The target is a cupin domain-containing protein from a Candidatus Lokiarchaeota archaeon, possibly just one domain of it: MIDGDNLIFKLKDKCLKSPKKEFFYGNIANKDIKNVYLGVGYLDEDESRWFSPGKGHEEILYLLEGKMEIEYQDKKEQLNEGEAFHASGKEKINIRNLTNERIFFVIAGGHTEIHAHSL

The starting design is a 69-residue minibinder: PPRPLTPAQRRAVRRKARDVERRLRAAKREGAGRYELFAIELELLNVIEELQNQGYDVDYEYAMELAGQ

The two are predicted to dock like this:
């Protein structure tokens, strides 16, 4: 276990201090976590950014609050509080805050079996 | 008030920031996943946090400015 942080990881606090506006809890912070990671991120008013899990990973974004526009393959959709979408590998989805307030979301991620087959 | 980095600390931060930036660029070219990129960035963030806990005036933006010099 890490230096006095026994059972509780203060993920949101770390996210708020992160210059990347996101932070993750997974194998780096706790070696007992093998295949999954949990992230928290946010977008301020009028912000957008790319959401992409990357090679060998898949992720689900769950919107905790507010409204978000998501754009994939030239299609635009609205994601509302309590809704989620899935992305895998190099898929890229643009996410944009549709509100006048900071909105938070959760990222549930993990390995895909692509790594096991690429040998 | 937070103390300025010493010259030695500034050089160490600059070196780490340059290393992290180089490794991020390489990883992105190979299509590394978001969590893998986070791991690289966290190395610098940890150095910064340790210095901040010791009372020094440094953040991520300043570290990256040092890398660009």
């Amino acid at each position: 276990m890490i230096d006095g942080d026994n059972l509780i990881f203060k993920l949101k606090d770390k996210c708020l201090k992160s210059p990347k506006k996101e932070f993750f809890y997974g194998n780096i912070a706790n070696k007992d976590i093998k295949n999954v990671y949990l992230g928290v991120g946010y977008l301020d008013e009028d912000e957008s950014r790319w959401f992409s899990p990357g090679k060998g990973h898949e992720e689900i974004l769950y919107l905790l609050e507010g409204k978000m526009e998501i754009e994939y393959q030239d299609k635009k959709e609205q994601l509302n509080e309590g809704e989620a979408f899935h992305a895998s590998g190099k898929e890229k989805i643009n996410i944009r805050n549709l509100t006048n307030e900071r909105i938070f979301f959760v990222i549930a991620g993990g390995h895909t079996e692509i790594h096991a087959h690429s040998l | 008030p937070p103390r300025p980095l010493t010259p030695a600390q500034r050089r160490a931060v600059r070196r780490k920031a340059r290393d992290v930036e180089r490794r991020l660029r390489a990883a992105k070219r190979e299509g590394a996943g978001r969590y893998e990129l986070f791991a690289i960035e966290l190395e610098l963030l940890n150095v910064i946090e340790e210095l901040q806990n010791q009372g020094y005036d440094v953040d991520y933006e300043y570290a990256m400015e040092l890398a660009g010099q």

The site on the target combines strand residues, including Phe23, Phe24, Tyr37 and Glu59, with loop residues such as Pro19, Lys20, Ile28 and Ser52. The binder meets it mainly with its second helix. Every structure and binding effect here is computed, so however plausible, none has been measured. Each trial edits the binder and is compared with the working design, the best so far.

We begin with Phe38→His and Leu42→Asp. Phe38 rests against the target's Phe23, Phe24 and Ile28, and Leu42 against Phe23. The pair is predicted to impair binding greatly, and we keep the starting design. No reliable bound arrangement emerges, perhaps because polar and charged groups are costly to bury on this greasy patch.

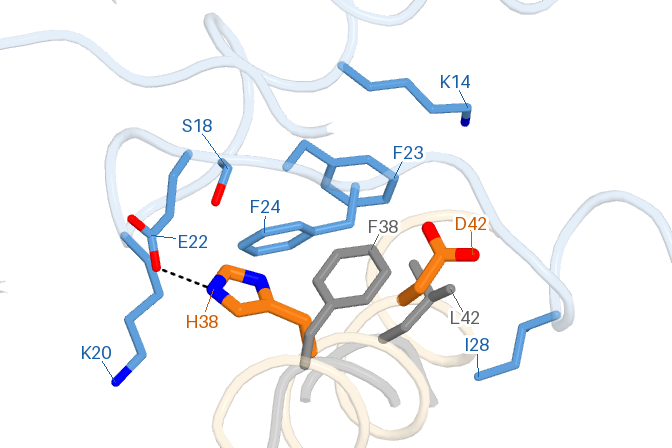
Phe38→His and Leu42→Asp near target Phe23, Phe24 and Ile28, with old side chains gray, new ones orange and target residues blue. The close-ups each come from a single predicted structure, whose polar contacts are dashed; the text counts only contacts that most of the models share.

Trial 2 makes Glu41→Arg and Leu45→Met. Glu41 forms a salt bridge with the target's Lys20, while Leu45 touches Pro19. These edits are predicted to improve binding, and both enter the working design. Met45 keeps the Pro19 contact, Arg41 puts a like charge beside Lys20, and the binder's Tyr60 loses touch with that lysine. Flexible methionine may fit the loop better, but the contacts don't explain the gain.

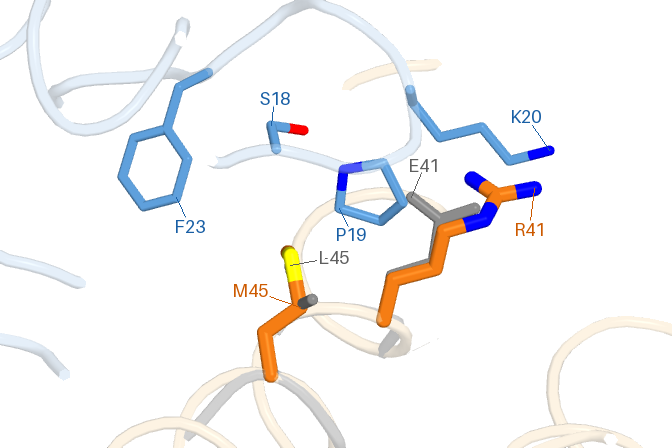
Leu45→Met and Glu41→Arg beside target Pro19, Lys20 and Phe23.

Next come Arg41→Ala and Tyr60→Trp. Arg41 lies along the target's Lys20, and Tyr60, on the third helix, meets Pro19. Predicted binding is essentially unchanged, so neither is kept. Ala41 has no lasting contact, while Trp60 covers Pro19 and Lys20 and the binder's Met45 also reaches Lys20. These neighbors may compensate for the missing arginine.

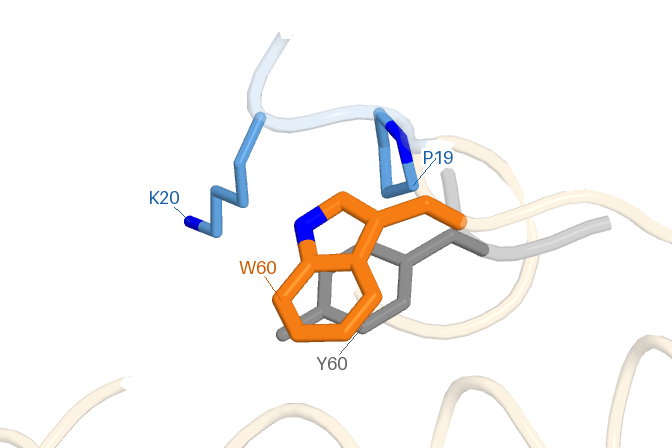
Tyr60→Trp beside target Pro19 and Lys20.

Trial 4 tries Asn46→Ile and Ile48→Val, where neither original residue steadily touches the target. The prediction hardly moves, and the working design stands. Ile46 grazes the target's Met1 and Ile2, and Val48 stays clear. The binder's Leu42 and Met45 pick up Met1, and Met45 also Phe23, apparently to little effect.

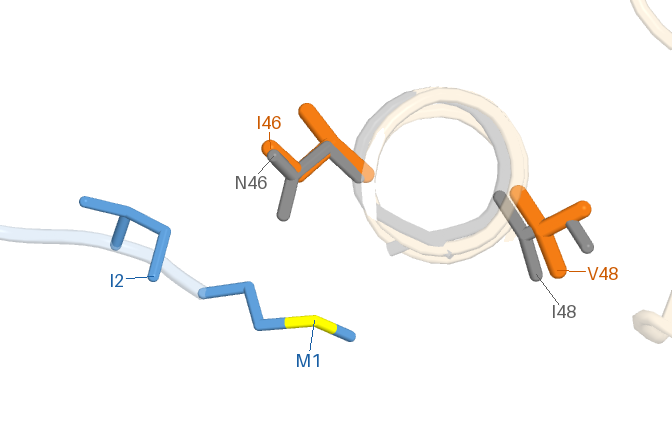
Asn46→Ile and Ile48→Val, with target Met1 and Ile2.

Now consider Tyr35→Phe with Arg41→Trp. Arg41 adjoins the target's Lys20. Tyr35 nestles among Phe24, Gly26, Ile28 and Tyr37, hydrogen bonding to Asn27 and to the backbone of Asn27 and Ile28. This combination is predicted to impair binding severely and is dropped. Phe35 retains the packing but, without a hydroxyl, loses the hydrogen bonds. That is a likely cause, although bulky Trp41, now against Pro19 and Lys20, may contribute.

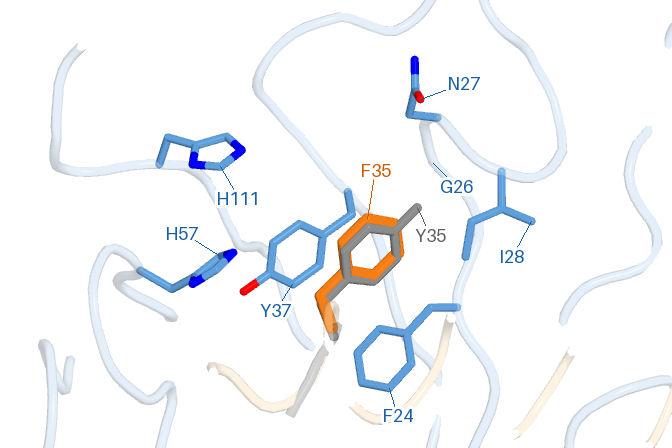
Tyr35→Phe among target Phe24, Gly26, Asn27, Ile28 and Tyr37.

In trial 6 we have Ala39→Met and Tyr60→Ala, whose original side chains touch the target's Ile28 and Pro19 respectively. Together they are predicted to impair binding, and we discard them. Ala60 leaves Pro19. Met39 and the binder's Leu42 contact Ile28, but Tyr35 and Phe38 no longer pack there, and Arg34 loses its hydrogen bond to the target's Ser52 backbone. Either crowding or the missing ring could be responsible.

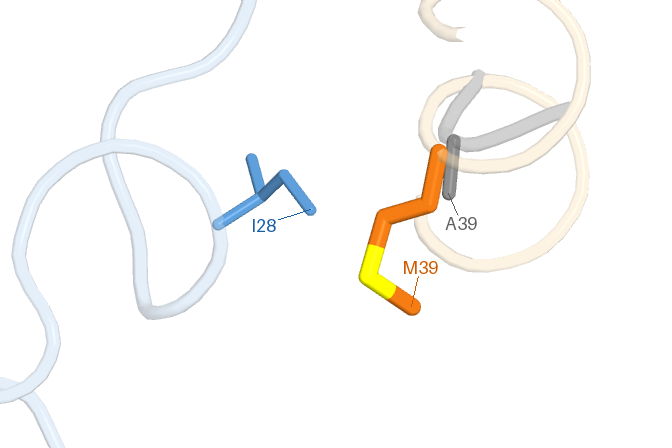
Ala39→Met next to target Ile28.

Trial 7 combines Phe38→Trp and Asn53→Tyr. Phe38 sits on the target's Phe23, Phe24 and Ile28, whereas Asn53 has no regular partner. The edits are predicted to impair binding and go no further. Tyr53 makes no stable contact, and Trp38 keeps phenylalanine's partners. However, the binder's Tyr35 lets go of Ile28 and Arg34 loses that Ser52 bond, suggesting that the larger ring displaces its neighbors.

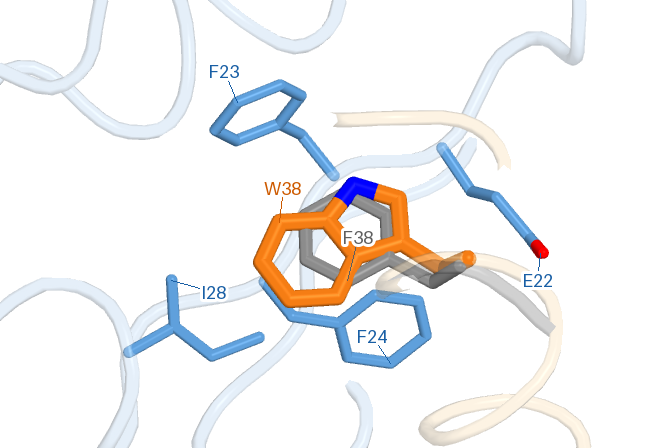
Phe38→Trp against target Phe23, Phe24 and Ile28.

We turn to Tyr35→Val and Glu36→His. Tyr35 holds the target's Asn27–Ile28 loop, and Glu36 touches His57 and Leu119. The predicted effect is to impair binding, so the working design stays. Val35 meets Phe24, Tyr37 and His57 but misses the loop, His36 has no steady partner, and the binder's Phe38 loses Ile28. Valine is probably too short, and it offers no side-chain hydrogen bond.

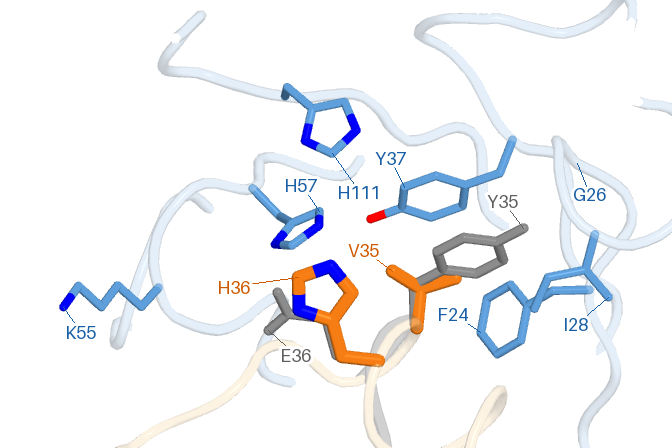
Tyr35→Val and Glu36→His near target Phe24, Ile28, Tyr37 and His57.

Trial 9 pairs Ala39→Phe with Asn46→Ile. Ala39 lies against the target's Ile28, and Asn46 makes no consistent contact. This is predicted to impair binding sharply, and neither edit survives. Phe39 reaches Ile28 and Leu119, and Ile46 reaches Met1, but the binder's Tyr35 again parts from Ile28 and Arg34 loses its Ser52 bond. Since Ile46 was tolerated in trial 4, bulk at position 39 is the likelier problem.

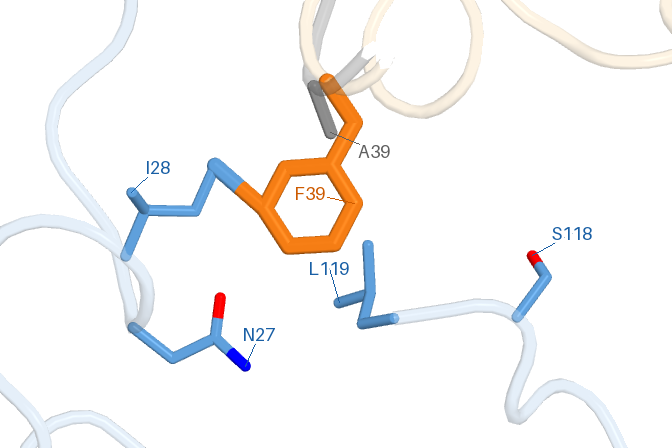
Ala39→Phe near target Ile28 and Leu119.

Then come Arg41→Asn and Glu49→Gln. Arg41 flanks the target's Lys20, while Glu49 has no firm partner. Binding is predicted to stay about level, and we retain neither. Asn41 only brushes Lys20, Gln49 skims Lys17, and the binder's Tyr60 regains Lys20. Arginine again seems dispensable in this setting, which hints that Met45 drove the gain in trial 2.

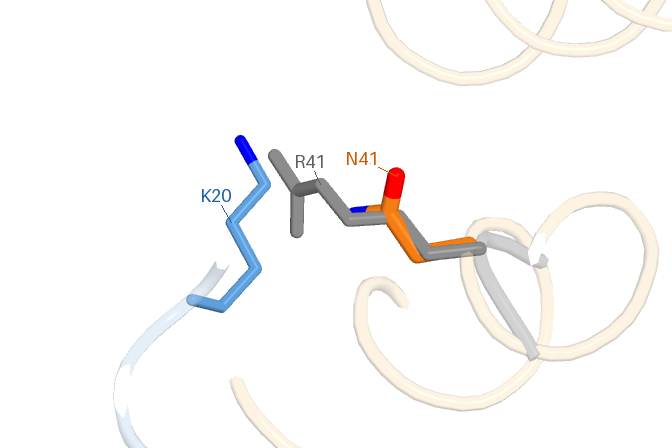
Arg41→Asn beside target Lys20.

Trial 11 brings Arg41→Lys and Met45→Gln, replacing residues that lean on the target's Lys20 and Pro19 respectively. The pair is predicted to impair binding heavily and is set aside. Lys41 still contacts Lys20, but Gln45 scarcely reaches Pro19. A polar amide is probably a poor substitute for methionine against a proline ring, though the lysine may share the blame.

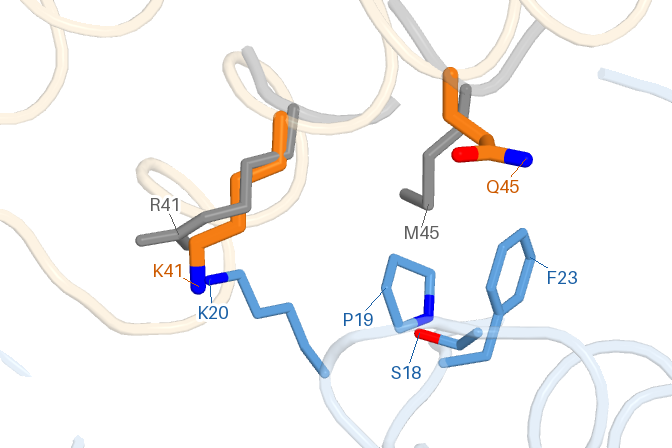
Met45→Gln and Arg41→Lys beside target Pro19, Lys20 and Phe23.

For trial 12, the edits are Glu30→Leu and Leu42→Val. Glu30 just grazes the target's Lys55, and Leu42 meets Phe23. No appreciable change in binding is predicted, so the working design remains. Val42 keeps Phe23, suggesting that a smaller hydrophobic residue suffices, and Leu30 has no persistent contact. The binder's Gly31 loses its backbone hydrogen bond to Lys55, perhaps offset by Met45 reaching Phe23 and Glu49 forming a salt bridge with Lys14.

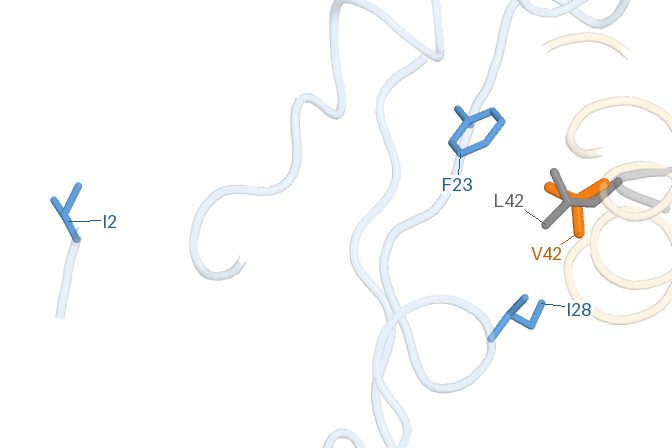
Leu42→Val near target Ile2, Phe23 and Ile28.

Trial 13 tests Phe38→Tyr and Arg41→Lys. Phe38 covers the target's Phe23, Phe24 and Ile28, with Arg41 nearby at Lys20. These edits are predicted to impair binding drastically, and we leave them behind. The binder finds no dependable placement. Burying a hydroxyl in that hydrophobic patch may be costly, but Lys41 also featured in trial 11's large loss, so we cannot separate them.

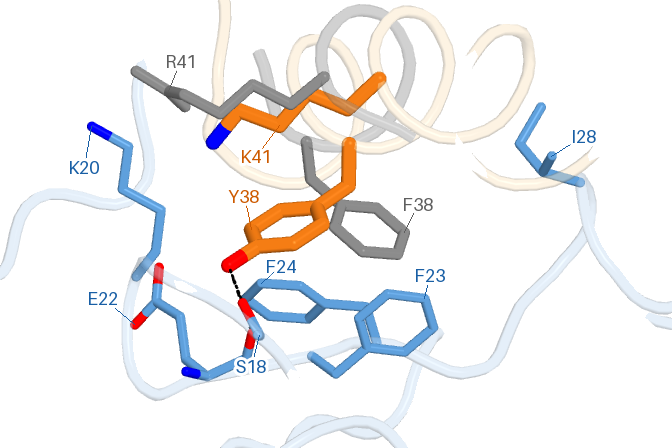
Phe38→Tyr and Arg41→Lys near target Lys20, Phe23, Phe24 and Ile28.

Now take Tyr35→Val with Phe38→Leu. Both original rings contact the target's Phe24 and Ile28, with Tyr35 also hydrogen bonding to the loop. Replacing them is predicted to impair binding, so both rings stay. Val35 keeps Phe24 and Tyr37, and Leu38 keeps Phe23 and Phe24, but neither reaches Ile28. The loop hydrogen bonds vanish too, and a new one from the binder's Glu36 to the target's His57 apparently cannot compensate.

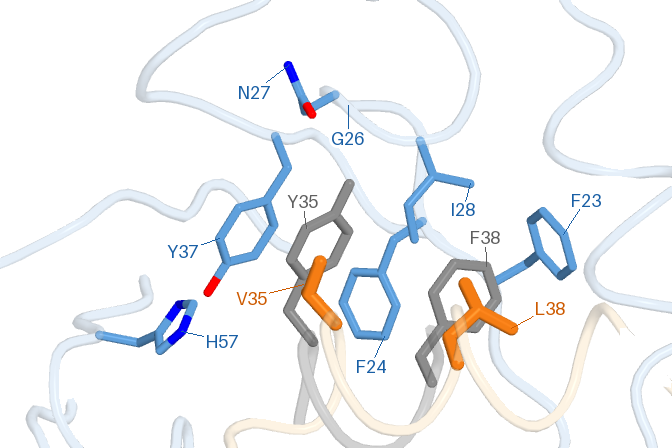
Tyr35→Val and Phe38→Leu near target Phe23, Phe24, Ile28 and Tyr37.

Trial 15 introduces Arg34→Asn and Tyr60→Trp. Arg34 forms salt bridges with the target's Glu22 and Glu59, lies against Phe24 and Phe51, and hydrogen bonds to the backbone of Ser52 and Pro53. Tyr60 touches Pro19. The pair is predicted to improve binding greatly, and both join the working design. Asn34 contacts Phe24 and hydrogen bonds to Glu59 and the Ser52 backbone, while Trp60 stays on Pro19. The binder's Arg41 now forms the salt bridge with Glu22, and Met45 extends to Ser18 and Phe23. The compact amide may let the helix settle more snugly. Trp60 brought no net gain in trial 3, which points toward Asn34 without isolating it.

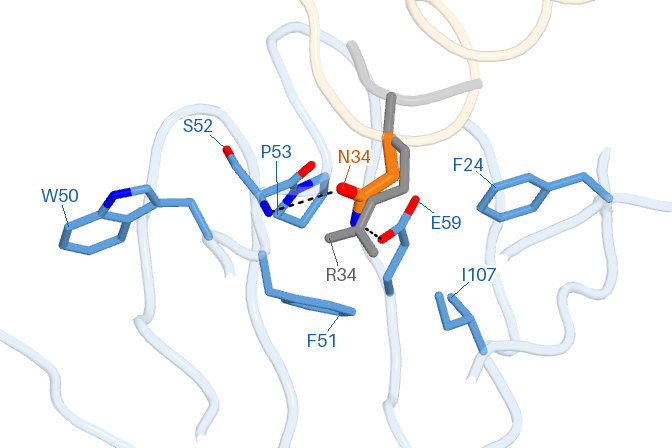
Arg34→Asn among target Phe24, Phe51, Ser52, Pro53 and Glu59.

Trial 16 applies Phe38→Leu and Glu49→Gln. Phe38 still spans the target's Phe23, Phe24 and Ile28, and Glu49 lacks a steady contact. The edits are predicted to impair binding substantially and are not adopted. Leu38 misses Ile28, Gln49 finds no partner, and the binder's Tyr35 loses a hydrogen bond to Asn27. With Gln49 tolerated in trial 10, the loss of the ring is the probable cause.

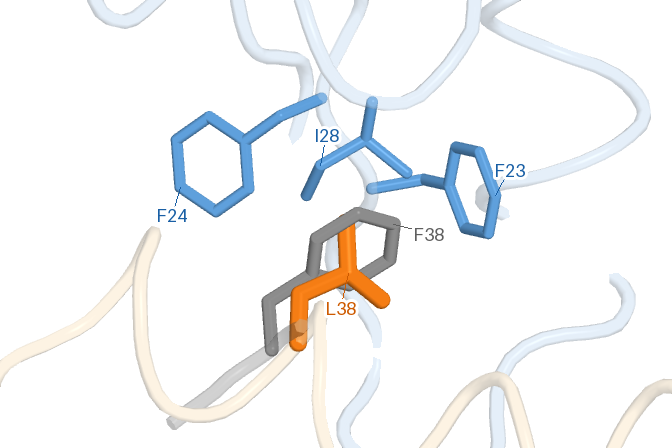
Phe38→Leu against target Phe23, Phe24 and Ile28.

The best design overall comes from trial 15 and carries Arg34→Asn, Glu41→Arg, Leu45→Met and Tyr60→Trp. Its interface is confidently modelled, and it is predicted to bind far better than the start: PPRPLTPAQRRAVRRKARDVERRLRAAKREGAGNYELFAIRLELMNVIEELQNQGYDVDWEYAMELAGQ

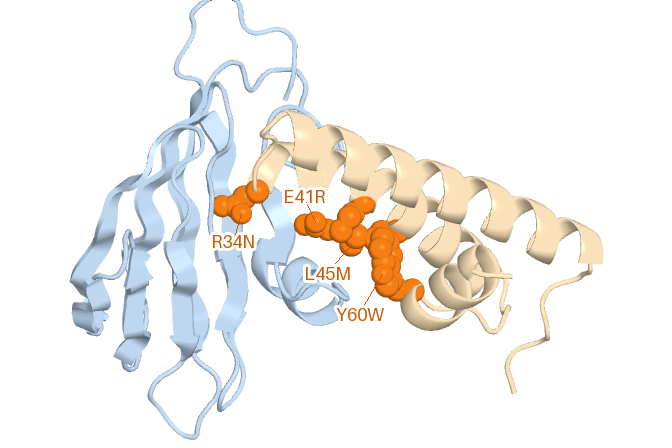
The final complex, with the target pale blue, the binder pale orange and side chains that differ from the start as orange spheres.

So what does this target want? The predictions favor an aromatic core on the binder's second helix: Tyr35, with its hydroxyl for the target's Asn27–Ile28 loop, and Phe38 across Phe23, Phe24 and Ile28. Around that core they favor a small Ala39, leucine or valine at 42, and methionine at 45 with an aromatic ring at 60 against the target's Pro19. On the polar side they prefer Asn34, hydrogen bonded to the target's Ser52 and Glu59, in a design where Arg41 pairs with Glu22.

Bearing in mind that the edits came in pairs, the predictions argue against replacing Tyr35 or Phe38, enlarging position 39, putting aspartate at 42 or glutamine at 45, and using lysine or tryptophan at 41. Extra contacts at the rim seem to offer little, especially when they cost the core its hold on the target's Ile28.